Nanobody design against a TfoX N-terminal domain

The target was a TfoX N-terminal domain-containing protein from Alphaproteobacteria.

Target sequence: MTASRDFTAFVQELFAPLGGVAVRPMFGGAGVYSRGVMFALIDDDTLYLKADAESKKAFEARGCEPFVYDGKGKPVQMSYWKMPPELVDDADEAVKWAQTALSIARAEKAATPPPSRRVTLGAARRHR

Starting nanobody, numbered sequentially: EVQLVESGGGLVQPGGSLTLSCAASGSNLSRYLRAWYRQAPGKKRELVAGITTNGYKYYMDSVKGRFTISRDNAKNSVYLQMNSLRAEDTAVYYCTARPFGYRDRRGNKYWGQGTLVTVSS

Computed backbone of the complex, before any changes:
């Protein structure tokens, strides 16, 4: 299962301070949104946060790896990085990391001409 | 006053198993997120496993598949079943409790005093 009911409910509660948090099933997993902007994704009950070239350094310092999916038999790396597992037990810090992810996601949306934004997850997910 | 008391640590050979227990007193912790941390000599304390108020379990990658966390709210307790133990699992293990949810987010995080697990030939 890529995004269990219990994990999804936990993620919604964890990030509730962001406002307008929704978790939407997507191919092979789930997307996590705040007011319609996707800032995180869930795959195999693992939470990944949107990152850019600067913010990924904090993930790398914690030994976290980027999300990679199987795109036609080859790995495709997305700009989402595994949230450090210890943040699950530190809700205030988790929200700070999520606020950074949301800021990055909003900046990318503002810079991209409509309607070209989508997230693609591989075929090896729970929806087989 | 909330007190957490760990038990079940000891000396065990590689490949062996232990069950850690954490009994709580002083307050009902059913609305608390419960977790186990460990600290090996000379290393930073690290999360091992946790369990949410609704029963969702999460683990650090190195213990996933070998360790199982559980809780029993009627006994105000949390447990860690540790299987296929390795030398690198040697550490002092601490249980924790902290409030979870919007209204309780600013509540205290409580720590036990720890129980030693030694995995050695």
């Amino acid at each position: 299962m890529t995004a269990s009911r219990d994990f999804t409910a936990f993620v919604q509660e964890l990030f509730a301070p962001l406002g307008g948090v929704a978790v939407r099933p997507m191919f092979g997993g789930a997307g996590v949104y705040s007011r319609g902007v996707m800032f995180a994704l869930i795959d195999d009950d693992t939470l990944y946060l949107k990152a850019d070239a600067e913010s990924k350094k904090a993930f790398e310092a914690r030994g976290c790896e980027p999300f990679v999916y199987d795109g036609k038999g080859k790995p495709v790396q997305m700009s989402y990085w595994k949230m450090p597992p210890e943040l699950v037990d530190d809700a205030d810090e988790a929200v700070k990391w999520a606020q950074t992810a949301l800021s990055i996601a909003r900046a990318e949306k503002a810079a991209t001409p409509p309607p070209s934004r989508r997230v693609t997850l591989g075929a090896a997910r729970r929806h087989r | 006053e909330v007190q957490l008391v760990e038990s079940g640590g000891g000396l065990v050979q590689p490949g062996g198993s232990l069950t850690l227990s954490c009994a709580a007193s002083g307050s009902n912790l059913s609305r608390y997120l419960r977790a186990w941390y460990r600290q090996a000599p000379g290393k930073k304390r690290e999360l091992v496993a946790g369990i949410t108020t609704n029963g969702y379990k999460y683990y650090m990658d190195s213990v996933k598949g070998r360790f199982t966390i559980s809780r029993d709210n009627a006994k105000n307790s949390v447990y860690l079943q540790m299987n296929s133990l390795r030398a690198e699992d040697t550490a002092v293990y601490y249980c924790t409790a902290r409030p979870f949810g919007y209204r309780d987010r600013r509540g205290n995080k409580y720590w036990g005093q720890g129980t030693l697990v030694t995995v050695s030939s």

Every structure and binding outcome here was computed, with no experimental measurement behind it.

As a result of p.Thr52Val in CDR2 and p.Phe100Met and p.Gly101Tyr in CDR3, predicted affinity increased. The starting nanobody had no convincing docked position, but now Val52 and Met100 rested on the target's Phe10, and Tyr101 on its Glu13. Covering this helix with hydrophobic groups plausibly helped, though no single replacement could be credited. This mutant became the running best.

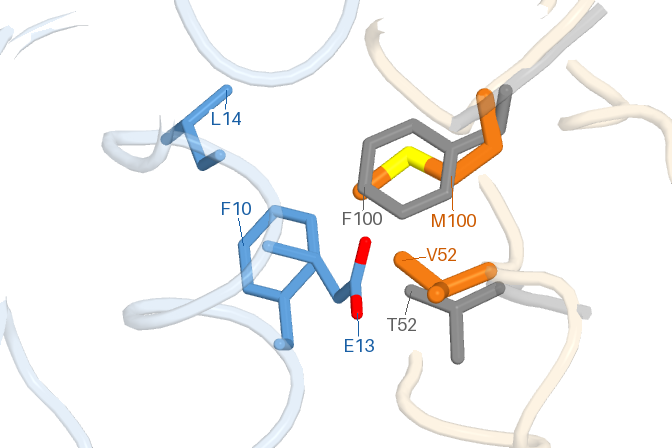
p.Phe100Met and p.Thr52Val, with old side chains gray, new ones orange, and target Phe10, Glu13 and Leu14 blue. Dashes in these pictures mark polar contacts in a single prediction; the discussion ignores those that don't recur across predictions.

With p.Tyr58Trp in CDR2 and p.Tyr101Gly and p.Tyr102Asp in CDR3, modelled affinity sank below the running best. Tyr58 had touched target Val88 and Asp89, Tyr101 target Glu13, and Tyr102 target Pro17. Without these tyrosines, the binder could not be placed reliably.

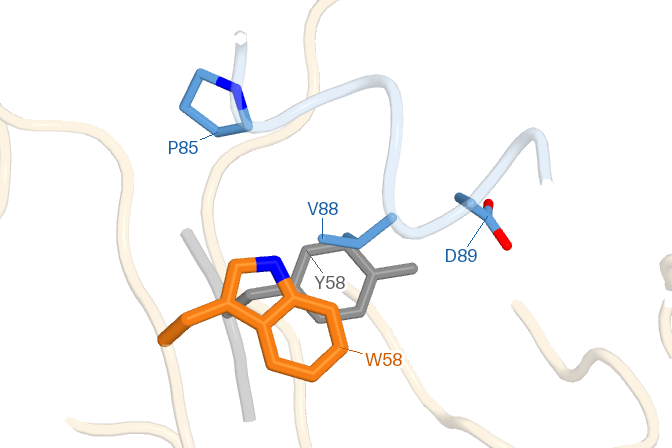
p.Tyr58Trp beside target Pro85, Val88 and Asp89.

Introducing p.Leu33Tyr in CDR1 gave looser predicted binding. Leu33 had only grazed target Val88 and Asp89, and the mutant found no clear pose, perhaps because a ring needed more room than was available.

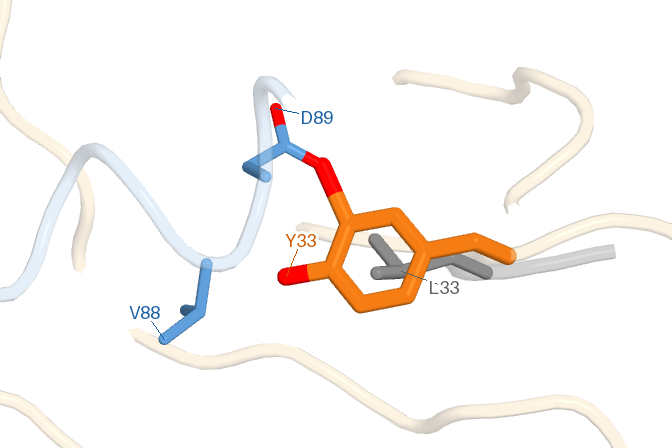
p.Leu33Tyr beside target Val88 and Asp89.

As a result of p.Tyr101Gln, computed affinity decreased. Docking became uncertain once the ring lying against target Glu13 was gone. A flexible, polar glutamine probably covered that side chain's carbon stem less well.

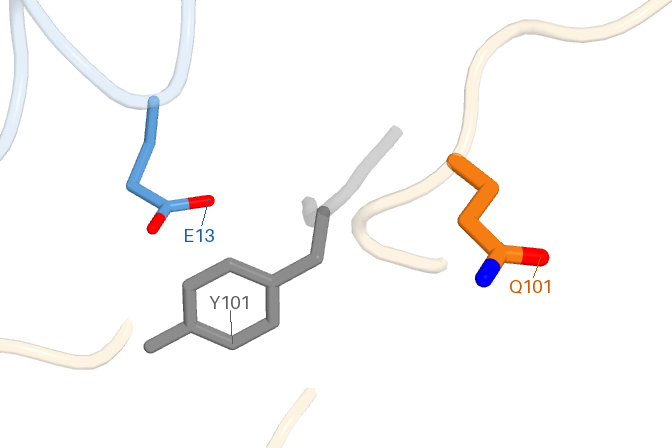
p.Tyr101Gln overlaid on the earlier pose, with target Glu13.

The predicted affinity of the CDR2 mutant p.Asn54Glu, p.Tyr56Trp and p.Tyr59Asn stayed about level with the running best. Position 54 lost its hydrogen bond to the target's Asp6 backbone, and position 59 its light touch on target Pro85. The binder shifted: Trp56 kept the old contact with target Phe7 and reached a patch including Lys82, Pro85 and Val88, bonding to the backbone of Met83 instead of Asp45. Binder Arg31 gained a salt bridge to target Asp6, while binder Tyr37 and Leu47 left target Asp89. Gains apparently offset losses, and the mutant was not kept.

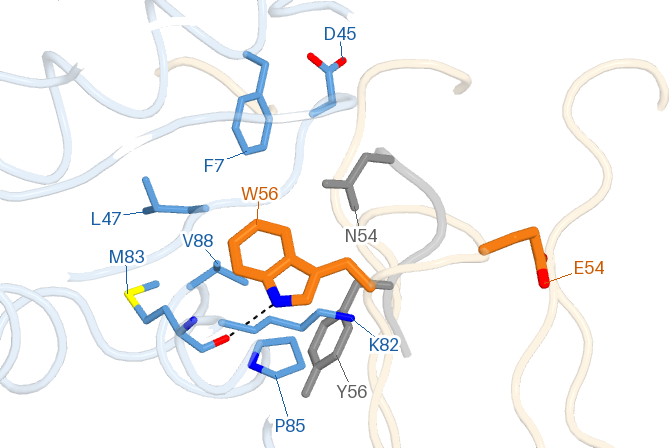
p.Tyr56Trp and p.Asn54Glu, with the old binder overlaid on the new pose, near target Phe7, Asp45, Met83 and Val88.

With p.Tyr56Ala introduced, modelled binding loosened. Tyr56 had leaned on target Phe7 and hydrogen-bonded to the target's Asp45 backbone. Alanine's methyl group could presumably replace neither interaction, and no dependable pose emerged.

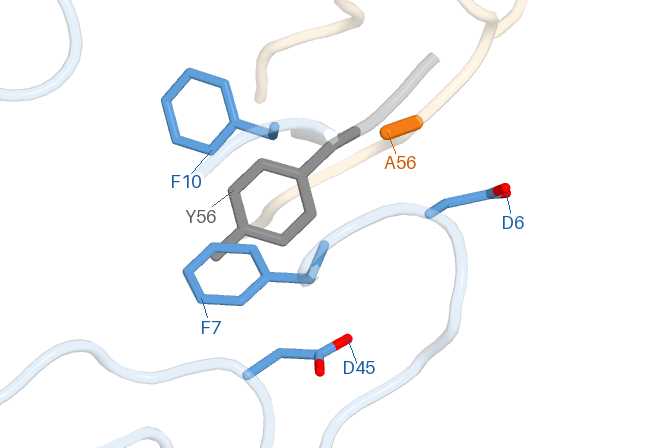
p.Tyr56Ala beside target Asp6, Phe7, Phe10 and Asp45.

After p.Tyr102Ile, predicted affinity roughly held. The tyrosine had sat against target Pro17, whereas isoleucine met target Asp92, seemingly an even trade. The running best kept Tyr102.

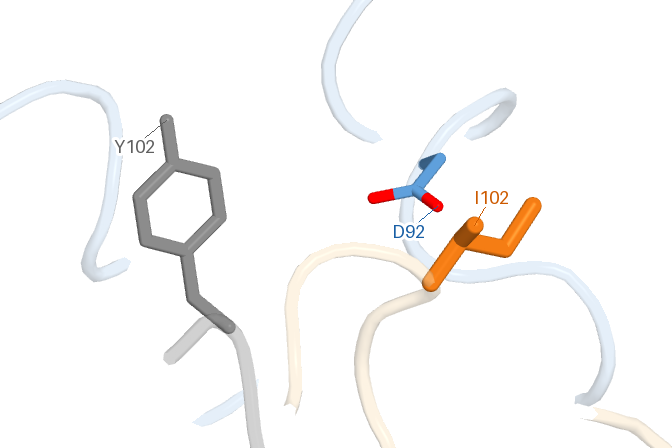
p.Tyr102Ile, with the old binder overlaid on the new pose, near target Asp92.

For the CDR3 mutant p.Met100Ser, p.Tyr101Arg and p.Arg105Leu, computed affinity fell below the running best. The original residues had contacted target Phe10, Glu13 and Ala91, respectively, and the mutant had no settled placement. Small, polar serine may have covered Phe10 poorly, but the replacements' effects could not be separated.

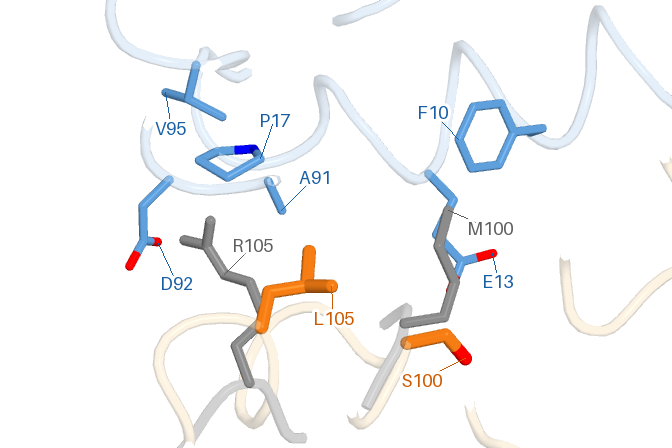
p.Arg105Leu and p.Met100Ser near target Phe10, Glu13, Pro17 and Ala91.

Introducing p.Tyr56Leu along with p.Thr96Val and p.Arg105Lys in CDR3 led to weaker predicted binding. The complex became ill-defined. Thr96 had made no lasting contact, so likelier causes were losing the ring against target Phe7 or the arginine against target Ala91.

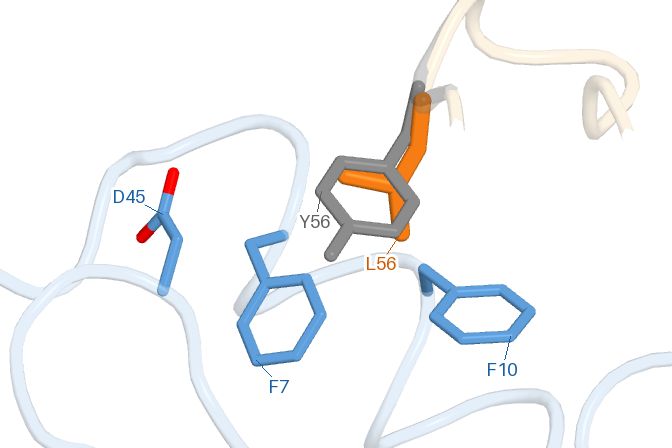
p.Tyr56Leu overlaid on the earlier pose, with target Phe7, Phe10 and Asp45.

As a result of p.Asn54Asp and p.Tyr58His in CDR2 and p.Arg98Leu in CDR3, expected affinity decreased sharply. No credible pose remained. Arg98 had formed a salt bridge with target Asp89 and hydrogen bonds to the backbone there and at Val88, which leucine's side chain cannot do. Asp54 may also have been repelled by target Asp6, while His58 offered a smaller ring.

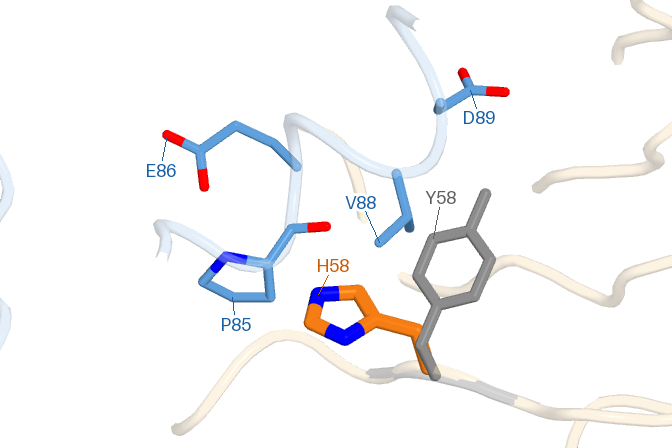
p.Tyr58His overlaid on the earlier pose, with target Pro85, Glu86, Val88 and Asp89.

With p.Ala35Tyr in CDR1, p.Tyr58Asn and p.Tyr59Phe, modelled affinity sank far below the running best. Ala35 and Tyr59 had merely brushed target Asp89 and Pro85, respectively. Crowding at position 35 or removing the ring from target Val88 could explain why docking became unreliable.

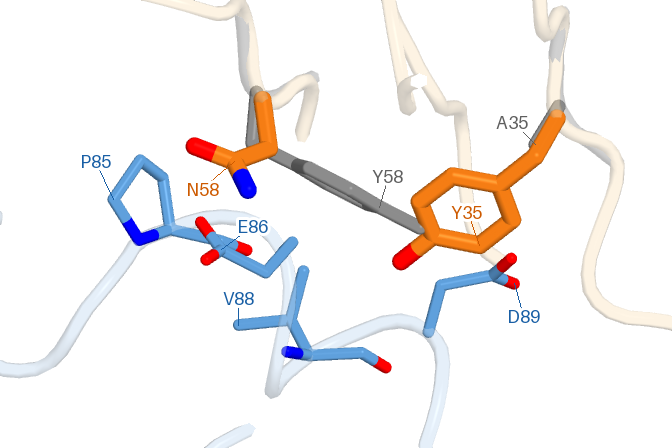
p.Tyr58Asn and p.Ala35Tyr overlaid on the earlier pose, with target Pro85, Val88 and Asp89.

Introducing p.Tyr56Trp alone gave tighter predicted binding. Tryptophan retained target Phe7, spread onto Asp6 and Phe10, and hydrogen-bonded to Asp45. Its broader ring seemed to suit this aromatic helix face, although binder Tyr58 lost touch with target Asp89. This mutant became the running best.

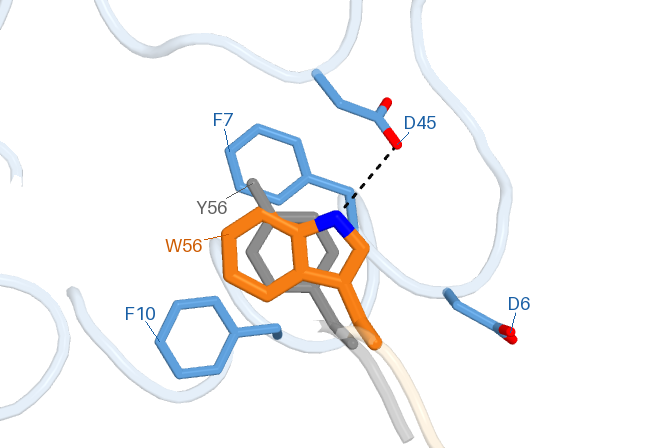
p.Tyr56Trp beside target Asp6, Phe7, Phe10 and Asp45.

Following p.Asn54Asp, p.Arg98Leu and p.Tyr101Leu, computed affinity decreased steeply. The replaced residues had held target Asp6, Asp89 and Glu13, respectively, and the mutant lacked a trustworthy pose. Adding a negative charge and removing a positive one probably clashed with so acidic a surface.

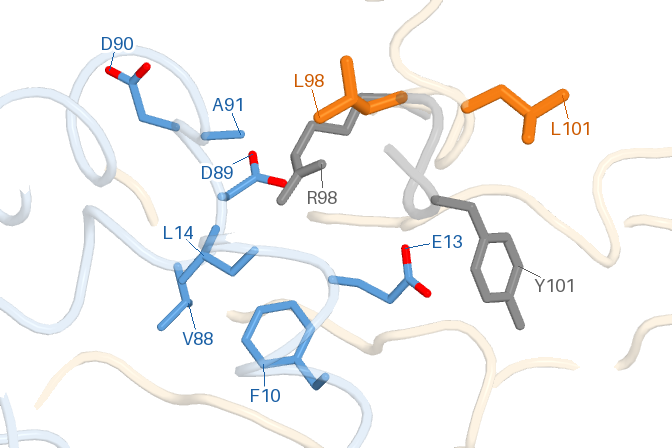
p.Arg98Leu and p.Tyr101Leu overlaid on the earlier pose, with target Glu13, Val88 and Asp89.

The p.Tyr58His mutant's predicted affinity dropped below the running best. Histidine still touched target Val88, but binder Met60 parted from target Pro85. The smaller, more polar ring may have supported this part of the interface less well.

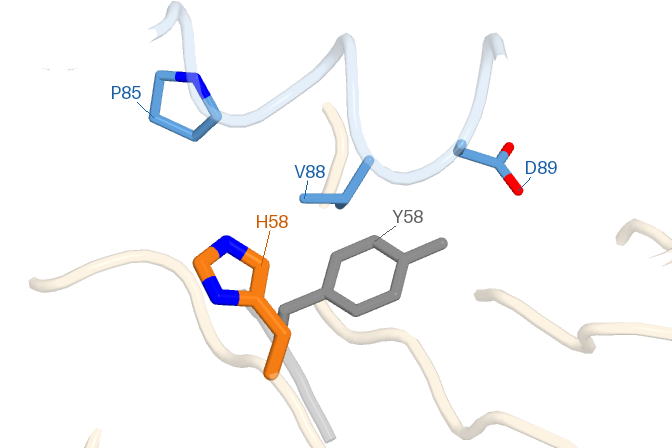
p.Tyr58His beside target Pro85, Val88 and Asp89.

With p.Lys109Tyr introduced in CDR3, modelled binding became much looser. Lys109 had made a salt bridge with target Asp89, and the mutant did not dock convincingly. Tyrosine's bulk may have mattered at least as much as the missing charge.

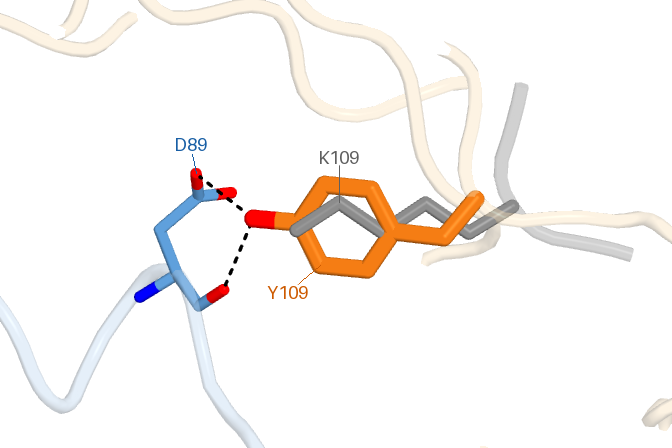
p.Lys109Tyr beside target Asp89.

As a result of p.Leu33Thr, predicted affinity increased. Leu33 had by then been resting on target Phe10, whereas threonine just skimmed target Asp89. Binder Tyr58 gained packing and a hydrogen bond with that aspartate, although Lys109 lost its salt bridge and Trp56 its bond to target Asp45. A smaller residue perhaps let the binder settle more comfortably. This mutant became the running best.

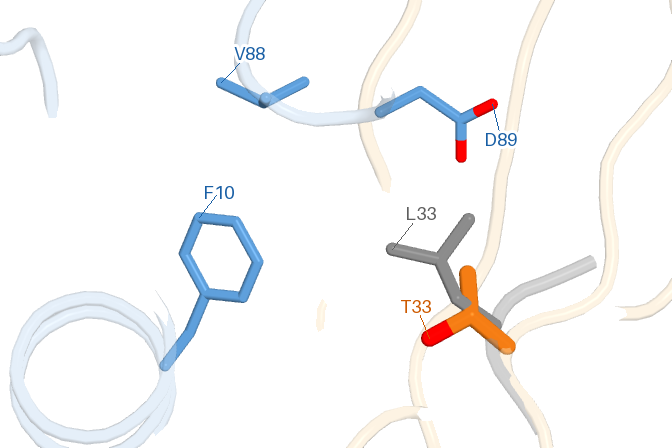
p.Leu33Thr beside target Phe10, Val88 and Asp89.

With p.Thr53Ser in CDR2 and p.Asn108Pro and p.Lys109His in CDR3, computed affinity rose above the running best. None of these positions consistently touched the target before or after, so contacts did not explain the gain. All three replacements were kept.

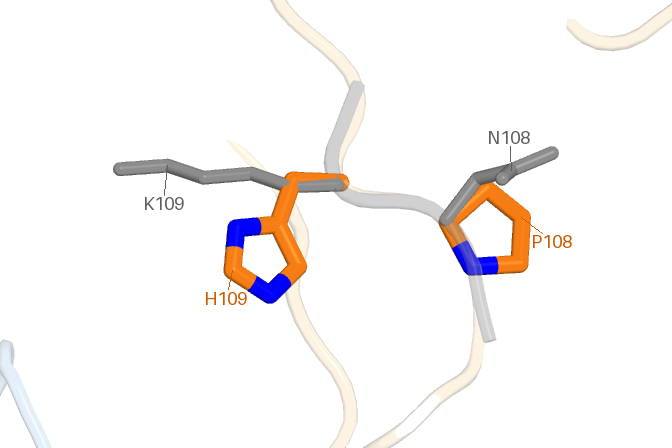
p.Lys109His and p.Asn108Pro, with no target residue near enough to draw.

Introducing p.Arg105Asn gave far looser predicted binding. Arg105 had hydrogen-bonded to the target backbone at Glu13 and Leu14 while lying against its Leu14 and Ala91. Asparagine was probably too short to span those helices, and no clear pose survived.

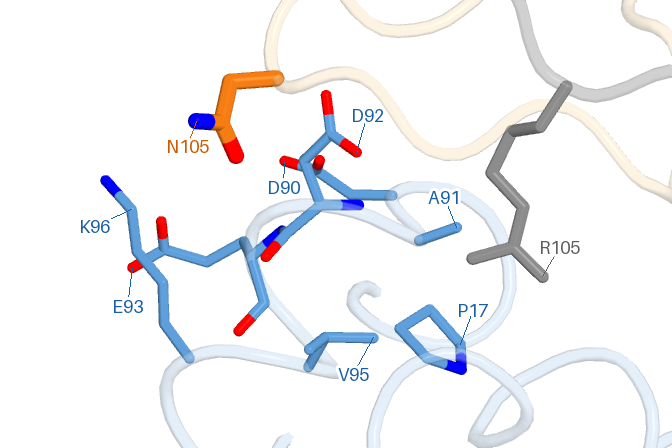
p.Arg105Asn overlaid on the earlier pose, with target Pro17, Ala91, Asp92 and Val95.

The best design overall carried p.Leu33Thr, p.Thr52Val, p.Thr53Ser, p.Tyr56Trp, p.Phe100Met, p.Gly101Tyr, p.Asn108Pro and p.Lys109His. It had a confidently modelled interface and was predicted to bind far better than the start.

Final sequence: EVQLVESGGGLVQPGGSLTLSCAASGSNLSRYTRAWYRQAPGKKRELVAGIVSNGWKYYMDSVKGRFTISRDNAKNSVYLQMNSLRAEDTAVYYCTARPMYYRDRRGPHYWGQGTLVTVSS

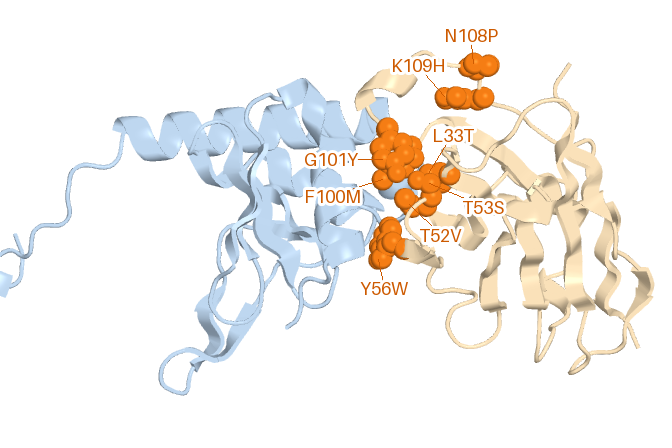
The final complex, with the target pale blue, the binder pale orange, and side chains that differ from the start as orange spheres.

The predictions favored covering the target's helix around Phe7, Phe10 and Glu13 with hydrophobic and aromatic side chains. Single replacements supported binder Trp56 and Tyr101, while Val52 and Met100 were favored only as part of a group. At either end of that helix, binder Asn54 and Arg105 bonded to the backbone, and the long arginine appeared especially important. Binder position 102 accepted tyrosine or isoleucine.

Around target Val88 and Asp89, the predictions favored tyrosine at binder position 58 for packing and hydrogen bonding, a positive Arg98, and a small residue at 33. Framework Tyr37, Leu47 and Met60 completed that side of the interface. The changes to avoid were shrinking the binder's rings at 56, 58 or 101, shortening Arg105, placing tyrosine at 33 or 109, and combinations that removed Arg98 while adding negative charge opposite this acidic surface.